# Shaping a minibinder against a DNA polymerase V subunit

The starting design is a 77-residue minibinder that lays a strand and a helix against its target, the autoproteolytic subunit of translesion error-prone DNA polymerase V from Bacteroidota. All structures and outcomes described here come from computation, and none has been checked in the laboratory.

Target sequence, possibly a single domain of the protein: MEALKLSELNMTLPFFDINTGIPSPAPDEIAEIDLSRTLHPNPGASFIIRVKGDSMSAANIPDGCLAVVDRALKPSTGDIIAGVLDGEFTIKRLVKAGRHWVLHPENPFYKPFVIAEDTEFQVWGVVTAVIVDIRK

Starting binder sequence: GNPDDINVEEFRVVRAVPYESPKVRYVDLYLEDGNGDRYMIRIYFKKPIEDIEKEAIKIFEELKEEIADMIRREFRQ

Computed backbone of the complex, before any changes:
Amino acid sequence: MEALKLSELNMTLPFFDINTGIPSPAPDEIAEIDLSRTLHPNPGASFIIRVKGDSMSAANIPDGCLAVVDRALKPSTGDIIAGVLDGEFTIKRLVKAGRHWVLHPENPFYKPFVIAEDTEFQVWGVVTAVIVDIRK
Amino acid sequence: GNPDDINVEEFRVVRAVPYESPKVRYVDLYLEDGNGDRYMIRIYFKKPIEDIEKEAIKIFEELKEEIADMIRREFRQ
Repeated sequence: MEALKLSELNMTLPFFDINTGIPSPAPDEIAEIDLSRTLHPNPGASFIIRVKGDSMSAANIPDGCLAVVDRALKPSTGDIIAGVLDGEFTIKRLVKAGRHWVLHPENPFYKPFVIAEDTEFQVWGVVTAVIVDIRK
Repeated sequence: GNPDDINVEEFRVVRAVPYESPKVRYVDLYLEDGNGDRYMIRIYFKKPIEDIEKEAIKIFEELKEEIADMIRREFRQ
């Protein structure tokens, strides 16, 4: 039996300007940058977001990088996902631990978050690529 | 150097580092543009692929212009 929280979570996310440069409700950016056609077989459902914070830095997903997020993929344990936790946009590794889903940070200075039955959590999409500006 | 937004012939992969385990598969492509600026794209693969490094490089070559445009828009403003 899959975790009821993920299958029952509202997968309809409002399109907000979560960060400067986050796409508006119209998916115009998908039409211009369709990386998911090549990186994943689900074209037309991918978005680009800017990662804020360092909770995933040990997985080489640093602050300020770009993540390509496929909203048509069903999340699985081990996936890096973009989601909304208590109204806040977050990027974490989704891990199933027994009967519970856990949002696992990839930085030892952060603690895992166990998704309880009363937690407002919604998977927005699965991260399929990351782009990092290394600089000279 | 301008027109700088379409010089895709100078945007190239300089190093590819594959990683594979039973649960996680990705390739890190280290990129350099004609100005010497450096980037990395990590591409995750959900299914096993016989030559994951070659597939990642193929993906970059097919999407080179789109990747360059995204980098300029999001990192160079």

The binder's third strand pairs with the target's C-terminal stretch. Binder R38, M40, R42 and Y44 form a ladder of backbone hydrogen bonds running from target R135 to T128. Alongside it, the binder helix sets I59, L63, M70, I71 and F75 against a largely hydrophobic surface that includes target L35, L39, I48, L66 and I131. Salt bridges join binder K46 to target D79 and binder E74 to target R50.

## The paired strand and the helix beside it

The first candidate is R42A + R76P. On the strand, binder R42 hydrogen-bonds to the backbone of target A59 and pairs with V130, while binder R76, just past the helix, has no lasting contact. The candidate ranks far worse than the start and cannot be placed reliably on the target. Alanine cannot make a side-chain hydrogen bond, and proline may distort the helix end, so either edit could be responsible.

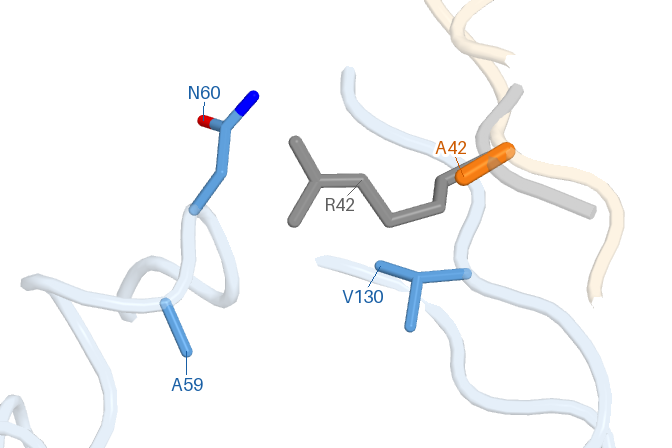
R42A overlaid on the earlier pose, with the old side chain gray, the new one orange and target A59, N60 and V130 blue. These views use one predicted model apiece and draw its polar contacts as dashes; the description keeps to bonds found in a majority of the models.

F75E changes a helix residue whose ring rests against target L66, I131, V132 and D133. It is predicted to impair binding severely, and no dependable pose emerges. A carboxylate is probably costly to bury among hydrophobic side chains, especially beside an aspartate.

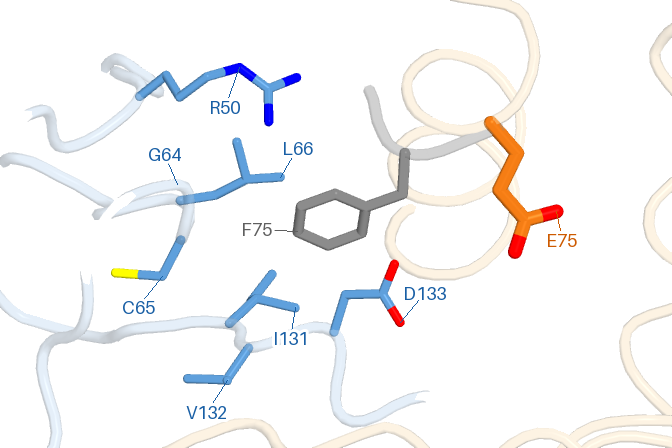
F75E overlaid on the earlier pose, near target L66, I131, V132 and D133.

R38I alters a strand residue that bonds to the backbone of target I134 and R135 and leans on K136. This candidate is expected to be a much weaker binder. Its placement is uncertain, and the old contacts do not readily explain the loss, since isoleucine can form the same backbone bonds.

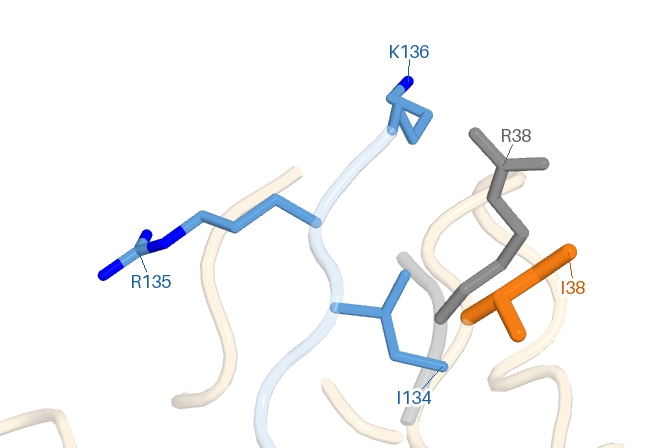
R38I overlaid on the earlier pose, beside target I134, R135 and K136.

I41V + R42Q changes two strand neighbors: binder I41 touches target I131, and binder R42 bonds to target A59 and V130. The modelled interface deteriorates sharply, leaving no clear binding arrangement. Both side chains become shorter, which might loosen packing or put a hydrogen bond out of reach, but their effects cannot be separated.

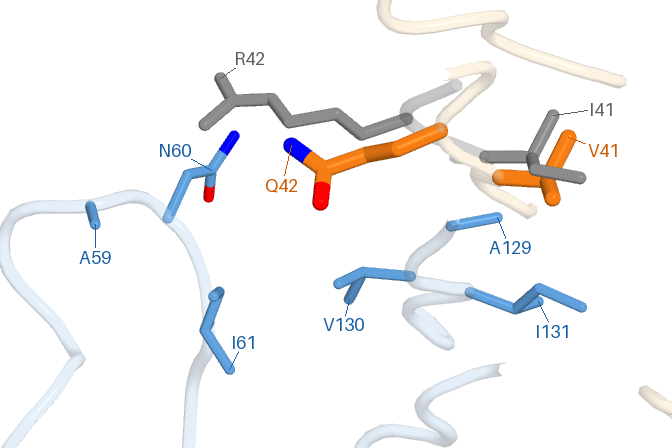
I41V + R42Q overlaid on the earlier pose, near target A59, V130 and I131.

L63F + M70I edits the helix, where binder L63 touches target L35 and binder M70 spans target I33, I48, L66 and I131. The pair is predicted to bind more tightly and becomes the running best. The binder shifts, with its I70 against target I48 and its F63 lacking a steady partner for now. These sparser contacts do not explain the gain. The helix may sit better overall, though neither edit can be credited alone.

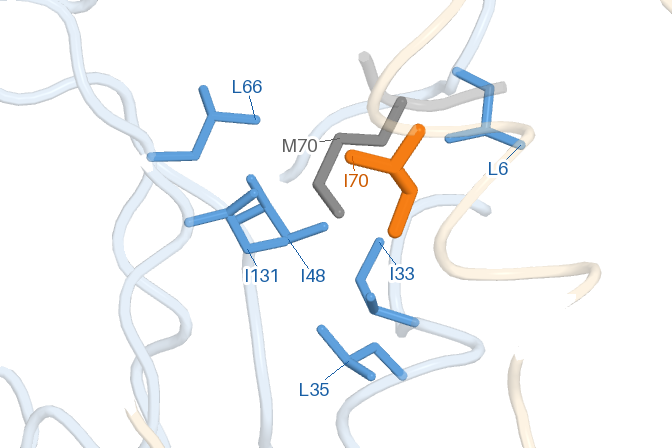
M70I among target I33, L35, I48, L66 and I131.

## Around target N60 and I131

With both helix edits carried forward, D28Q removes a charge from a second-strand residue that only grazes target N60. The candidate ranks about the same, so the running best stays. Binder Q28 is just as marginal a contact, while a shift in pose lets binder R42 bond to the backbone of target N60. An extra hydrogen bond need not bring a net benefit.

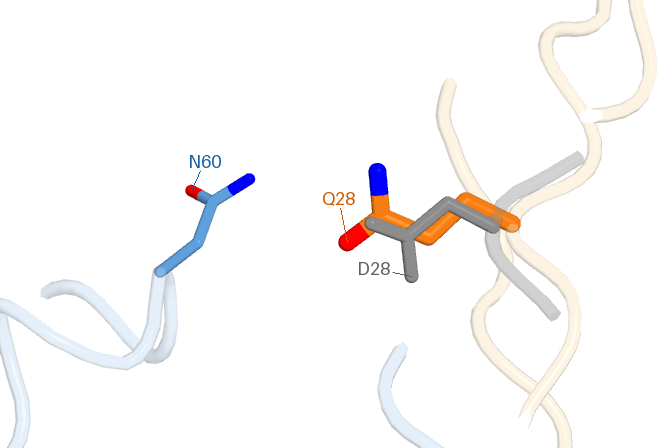
D28Q beside target N60.

F75L puts a smaller hydrophobic side chain where the binder's ring now meets target L66, I131 and D133. Predicted binding is far weaker than for the running best, and there is no trustworthy pose. Together with F75E, this suggests that the site needs the size and flat shape of phenylalanine as well as its hydrophobicity.

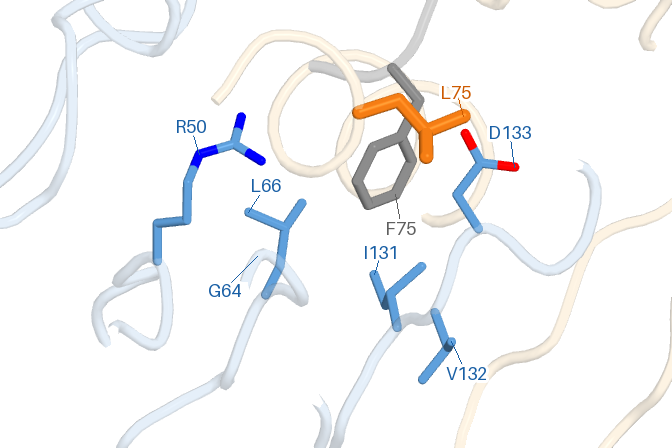
F75L overlaid on the earlier pose, near target L66, I131 and D133.

I41Y introduces an aromatic ring at the strand position lying against target I131. It ranks far worse, and the binder finds no well-defined seat. Tyrosine is plausibly too bulky here. The earlier valine candidate is also compatible with a narrow size preference, although its second edit clouds that comparison.

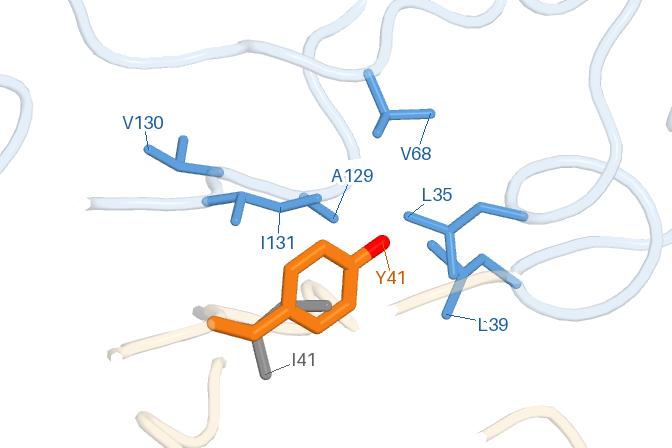
I41Y overlaid on the earlier pose, near target L35, L39 and I131.

M40R replaces a strand methionine that pairs with the backbone of target V132 and lies across V132 and I134. The edit is predicted to improve binding and joins the running best. In a shifted pose, binder R40 keeps both interactions with V132, rests against target N60 and hydrogen-bonds to its backbone. Binder F75 also regains contact with target V132. Arginine probably suits this site because its hydrocarbon stem packs much as methionine does, while its tip donates a hydrogen bond.

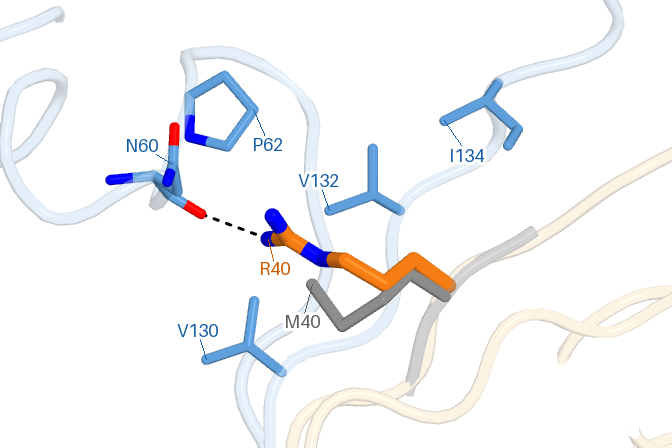
M40R with target N60, V132 and I134.

## The charged rim and the strand's flanks

V24E places an acid on the binder's second strand, where valine only brushes target R93. The modelled interface improves, and this edit is carried forward too. Binder E24 forms a salt bridge with R93, the likely source of the gain, even though binder K23 now brings a like charge near that arginine. Elsewhere, binder R40 and E66 pick up target I134 and I33 respectively, while binder R38 loses its packing against target I134 and binder F75 leaves target V132.

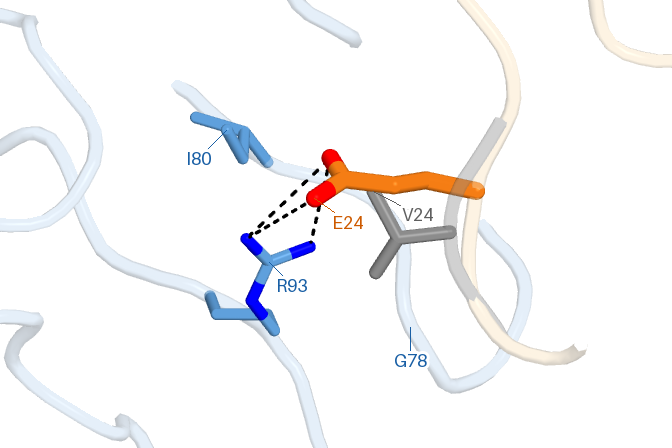
V24E near target G78, I80 and R93.

R76Y changes the loop residue after the helix, which by now forms a salt bridge with target D133. The candidate is expected to be a weaker binder. Its tyrosine finds no stable partner, and as the pose shifts, binder Y30 leaves target I134, binder K46 leaves target L73, and binder K23 moves away from target R93. Losing the charge pair with D133 is a plausible cause.

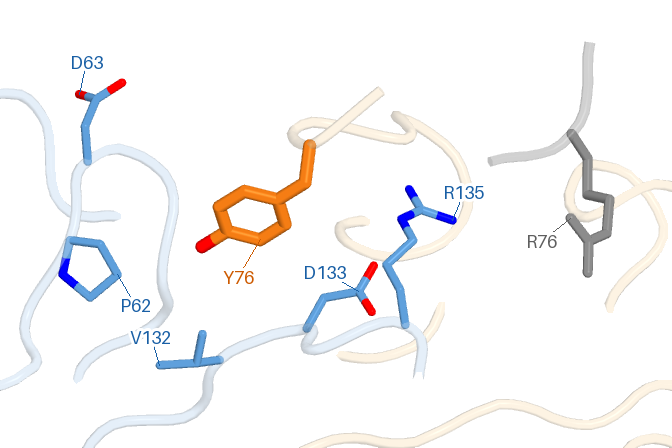
R76Y near target D133 and R135, with the old binder overlaid on the new pose.

R40H shortens the strand side chain that bonds to target N60 and covers V132 and I134. It ranks worse than the running best. The binder adopts a different pose, with H40 touching target I134 and pairing with its backbone instead of that of V132. Histidine seems to lack the long, flexible stem shared by methionine and arginine, as well as arginine's reach toward N60.

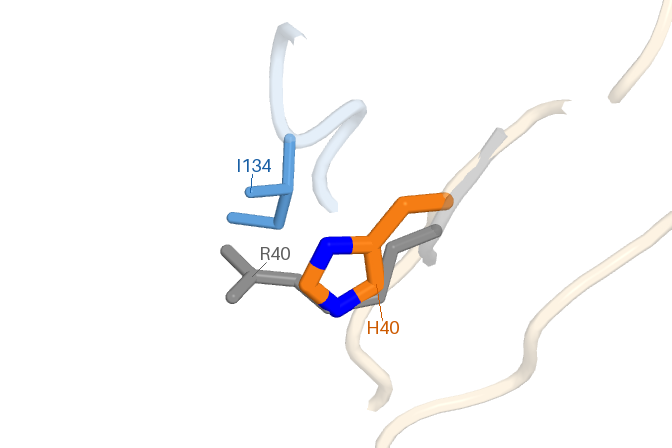
R40H beside target I134, with the old binder overlaid on the new pose.

K23I + Y39E edits the loop lysine lying against target R93 and the strand tyrosine resting on target D133. The combination is predicted to bind much more weakly, with no reliable structure for the complex. Removing one like-charge pairing may simply introduce a more damaging one, between binder E39 and target D133, but neither edit is tested alone.

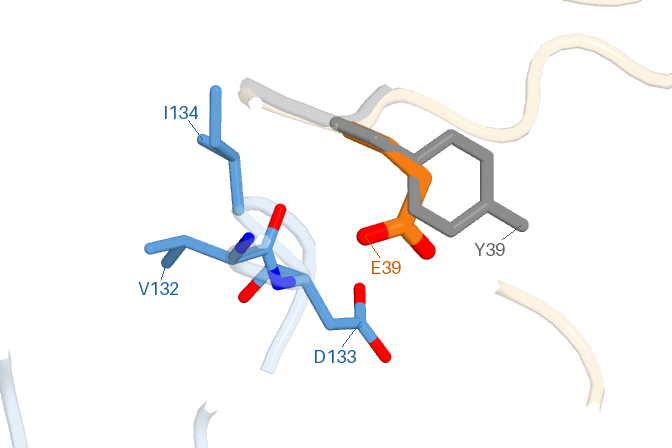
Y39E overlaid on the earlier pose, near target V132, D133 and I134.

## The helix face and the ends of the paired strand

E66L makes a helix residue that touches target I33 hydrophobic. Predicted binding is essentially unchanged, and the edit is not kept. The new leucine meets target R37 and T38, but binder F63 and I70 lose contacts they have acquired with target L35 and I33 respectively. The gains and losses appear to cancel.

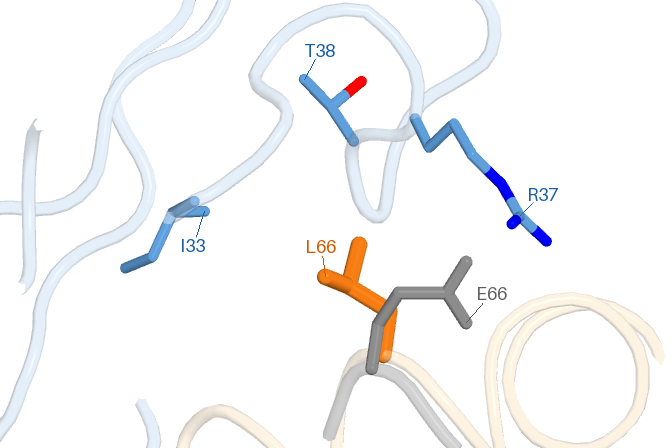
E66L with target I33, R37 and T38.

R42H + K46S changes the strand arginine bonded to target A59 and V130, along with the loop lysine that touches target L73 and pairs with D79. The modelled interface deteriorates greatly. In the shifted pose, binder H42 scarcely reaches target V130 and binder S46 has no regular partner. The bridge from binder R76 to target D133 also disappears. Both replacements may be too short to preserve the polar links, though their shares of the loss are unknown.

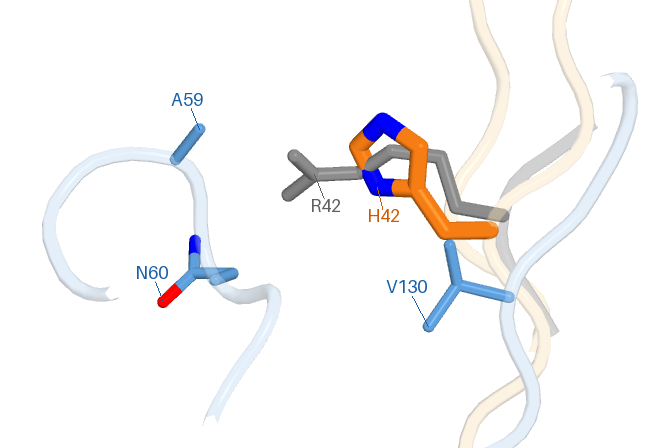
R42H near target A59, N60 and V130.

D37K + E62D reverses the charge of a strand residue with no steady contact and shortens a helix glutamate that hydrogen-bonds to target T38. The candidate ranks about level with the running best, which is retained. Neither new residue engages the target consistently. Binder F63 trades target L35 for L39, and packing against target L73 and I33 is reduced. The bond to T38 therefore looks dispensable, at least in this combination.

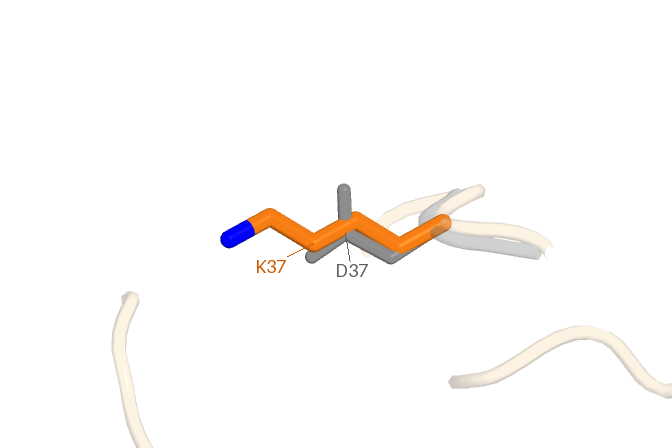
D37K with the old binder overlaid on the new pose and no target residue close enough to draw.

I70A + F75L trims two helix side chains: binder I70 contacts target I33 and I48, and binder F75 contacts target L66, I131 and D133. A far weaker binder is expected. The pose is different, with the alanine against target L66 and the leucine over at target K136. The smaller residues probably cannot fill the original surface. Since F75L was already very damaging alone, the cost of I70A remains unclear.

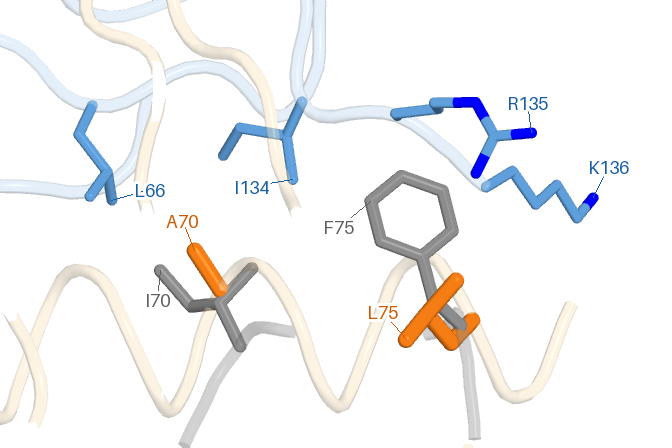
I70A + F75L near target L66 and K136, with the old binder overlaid on the new pose.

E62R + F75D replaces the helix glutamate bonded to target T38 and the ring seated on target L66, I131 and D133. These edits are predicted to impair binding heavily. Binder R62 has no lasting contact, and binder D75 sits close to the like charge of target D133. Binder R76 loses its bridge to D133, binder E74 its backbone hydrogen bond to target R50, and binder E66 its contact with target I33. Repulsion and lost ring packing would fit the other results at position 75, although E62R may contribute.

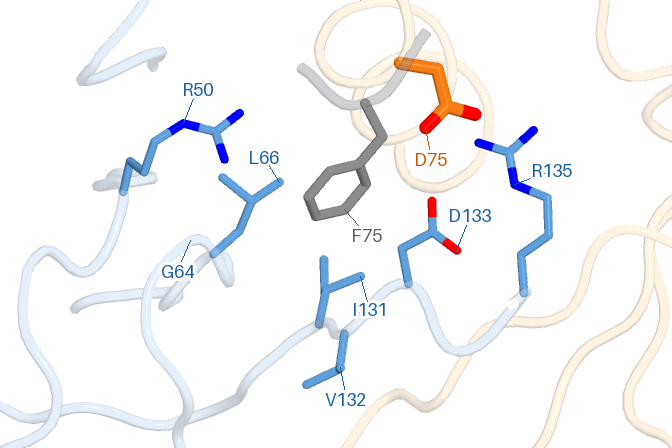
F75D among target R50, L66, I131 and D133.

## The interface as a whole

The best design overall carries V24E + M40R + L63F + M70I. It ranks far better than the start, and its interface is predicted with confidence.

Final binder sequence: GNPDDINVEEFRVVRAVPYESPKERYVDLYLEDGNGDRYRIRIYFKKPIEDIEKEAIKIFEEFKEEIADIIRREFRQ

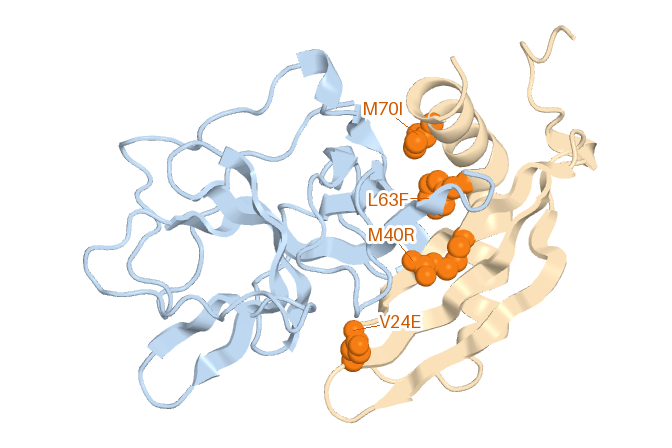
The final complex, with the target pale blue, the binder pale orange and side chains that differ from the start as orange spheres.

The predictions favor a binder strand whose positions 38, 40, 42 and 44 pair with the backbone of target I134, V132, V130 and T128. Side chains matter along this ladder too. Arginine is the best residue tried at binder position 40, where it combines packing with a bond to target N60. Arginine is also preferred to isoleucine at 38, and isoleucine to tyrosine at 41. Binder Y39 and R42 look worth keeping, although the evidence comes only from paired edits.

On the helix, the predictions favor a hydrophobic face, with phenylalanine at binder position 75 against target L66 and I131. Binder F63 and I70 are favored as a pair, ending up against target L35 and against I33 and I48 respectively. Around this core, the favored design matches charges, pairing binder E24, K46, E74 and R76 with target R93, D79, R50 and D133 in that order. Single edits support the pairs at 24 and 76, while binder positions 37, 62 and 66 tolerate some change without benefit.

The changes to avoid, by these predictions, are shrinking or charging binder position 75, crowding position 41, shortening the strand's arginines and placing acidic side chains beside target D133.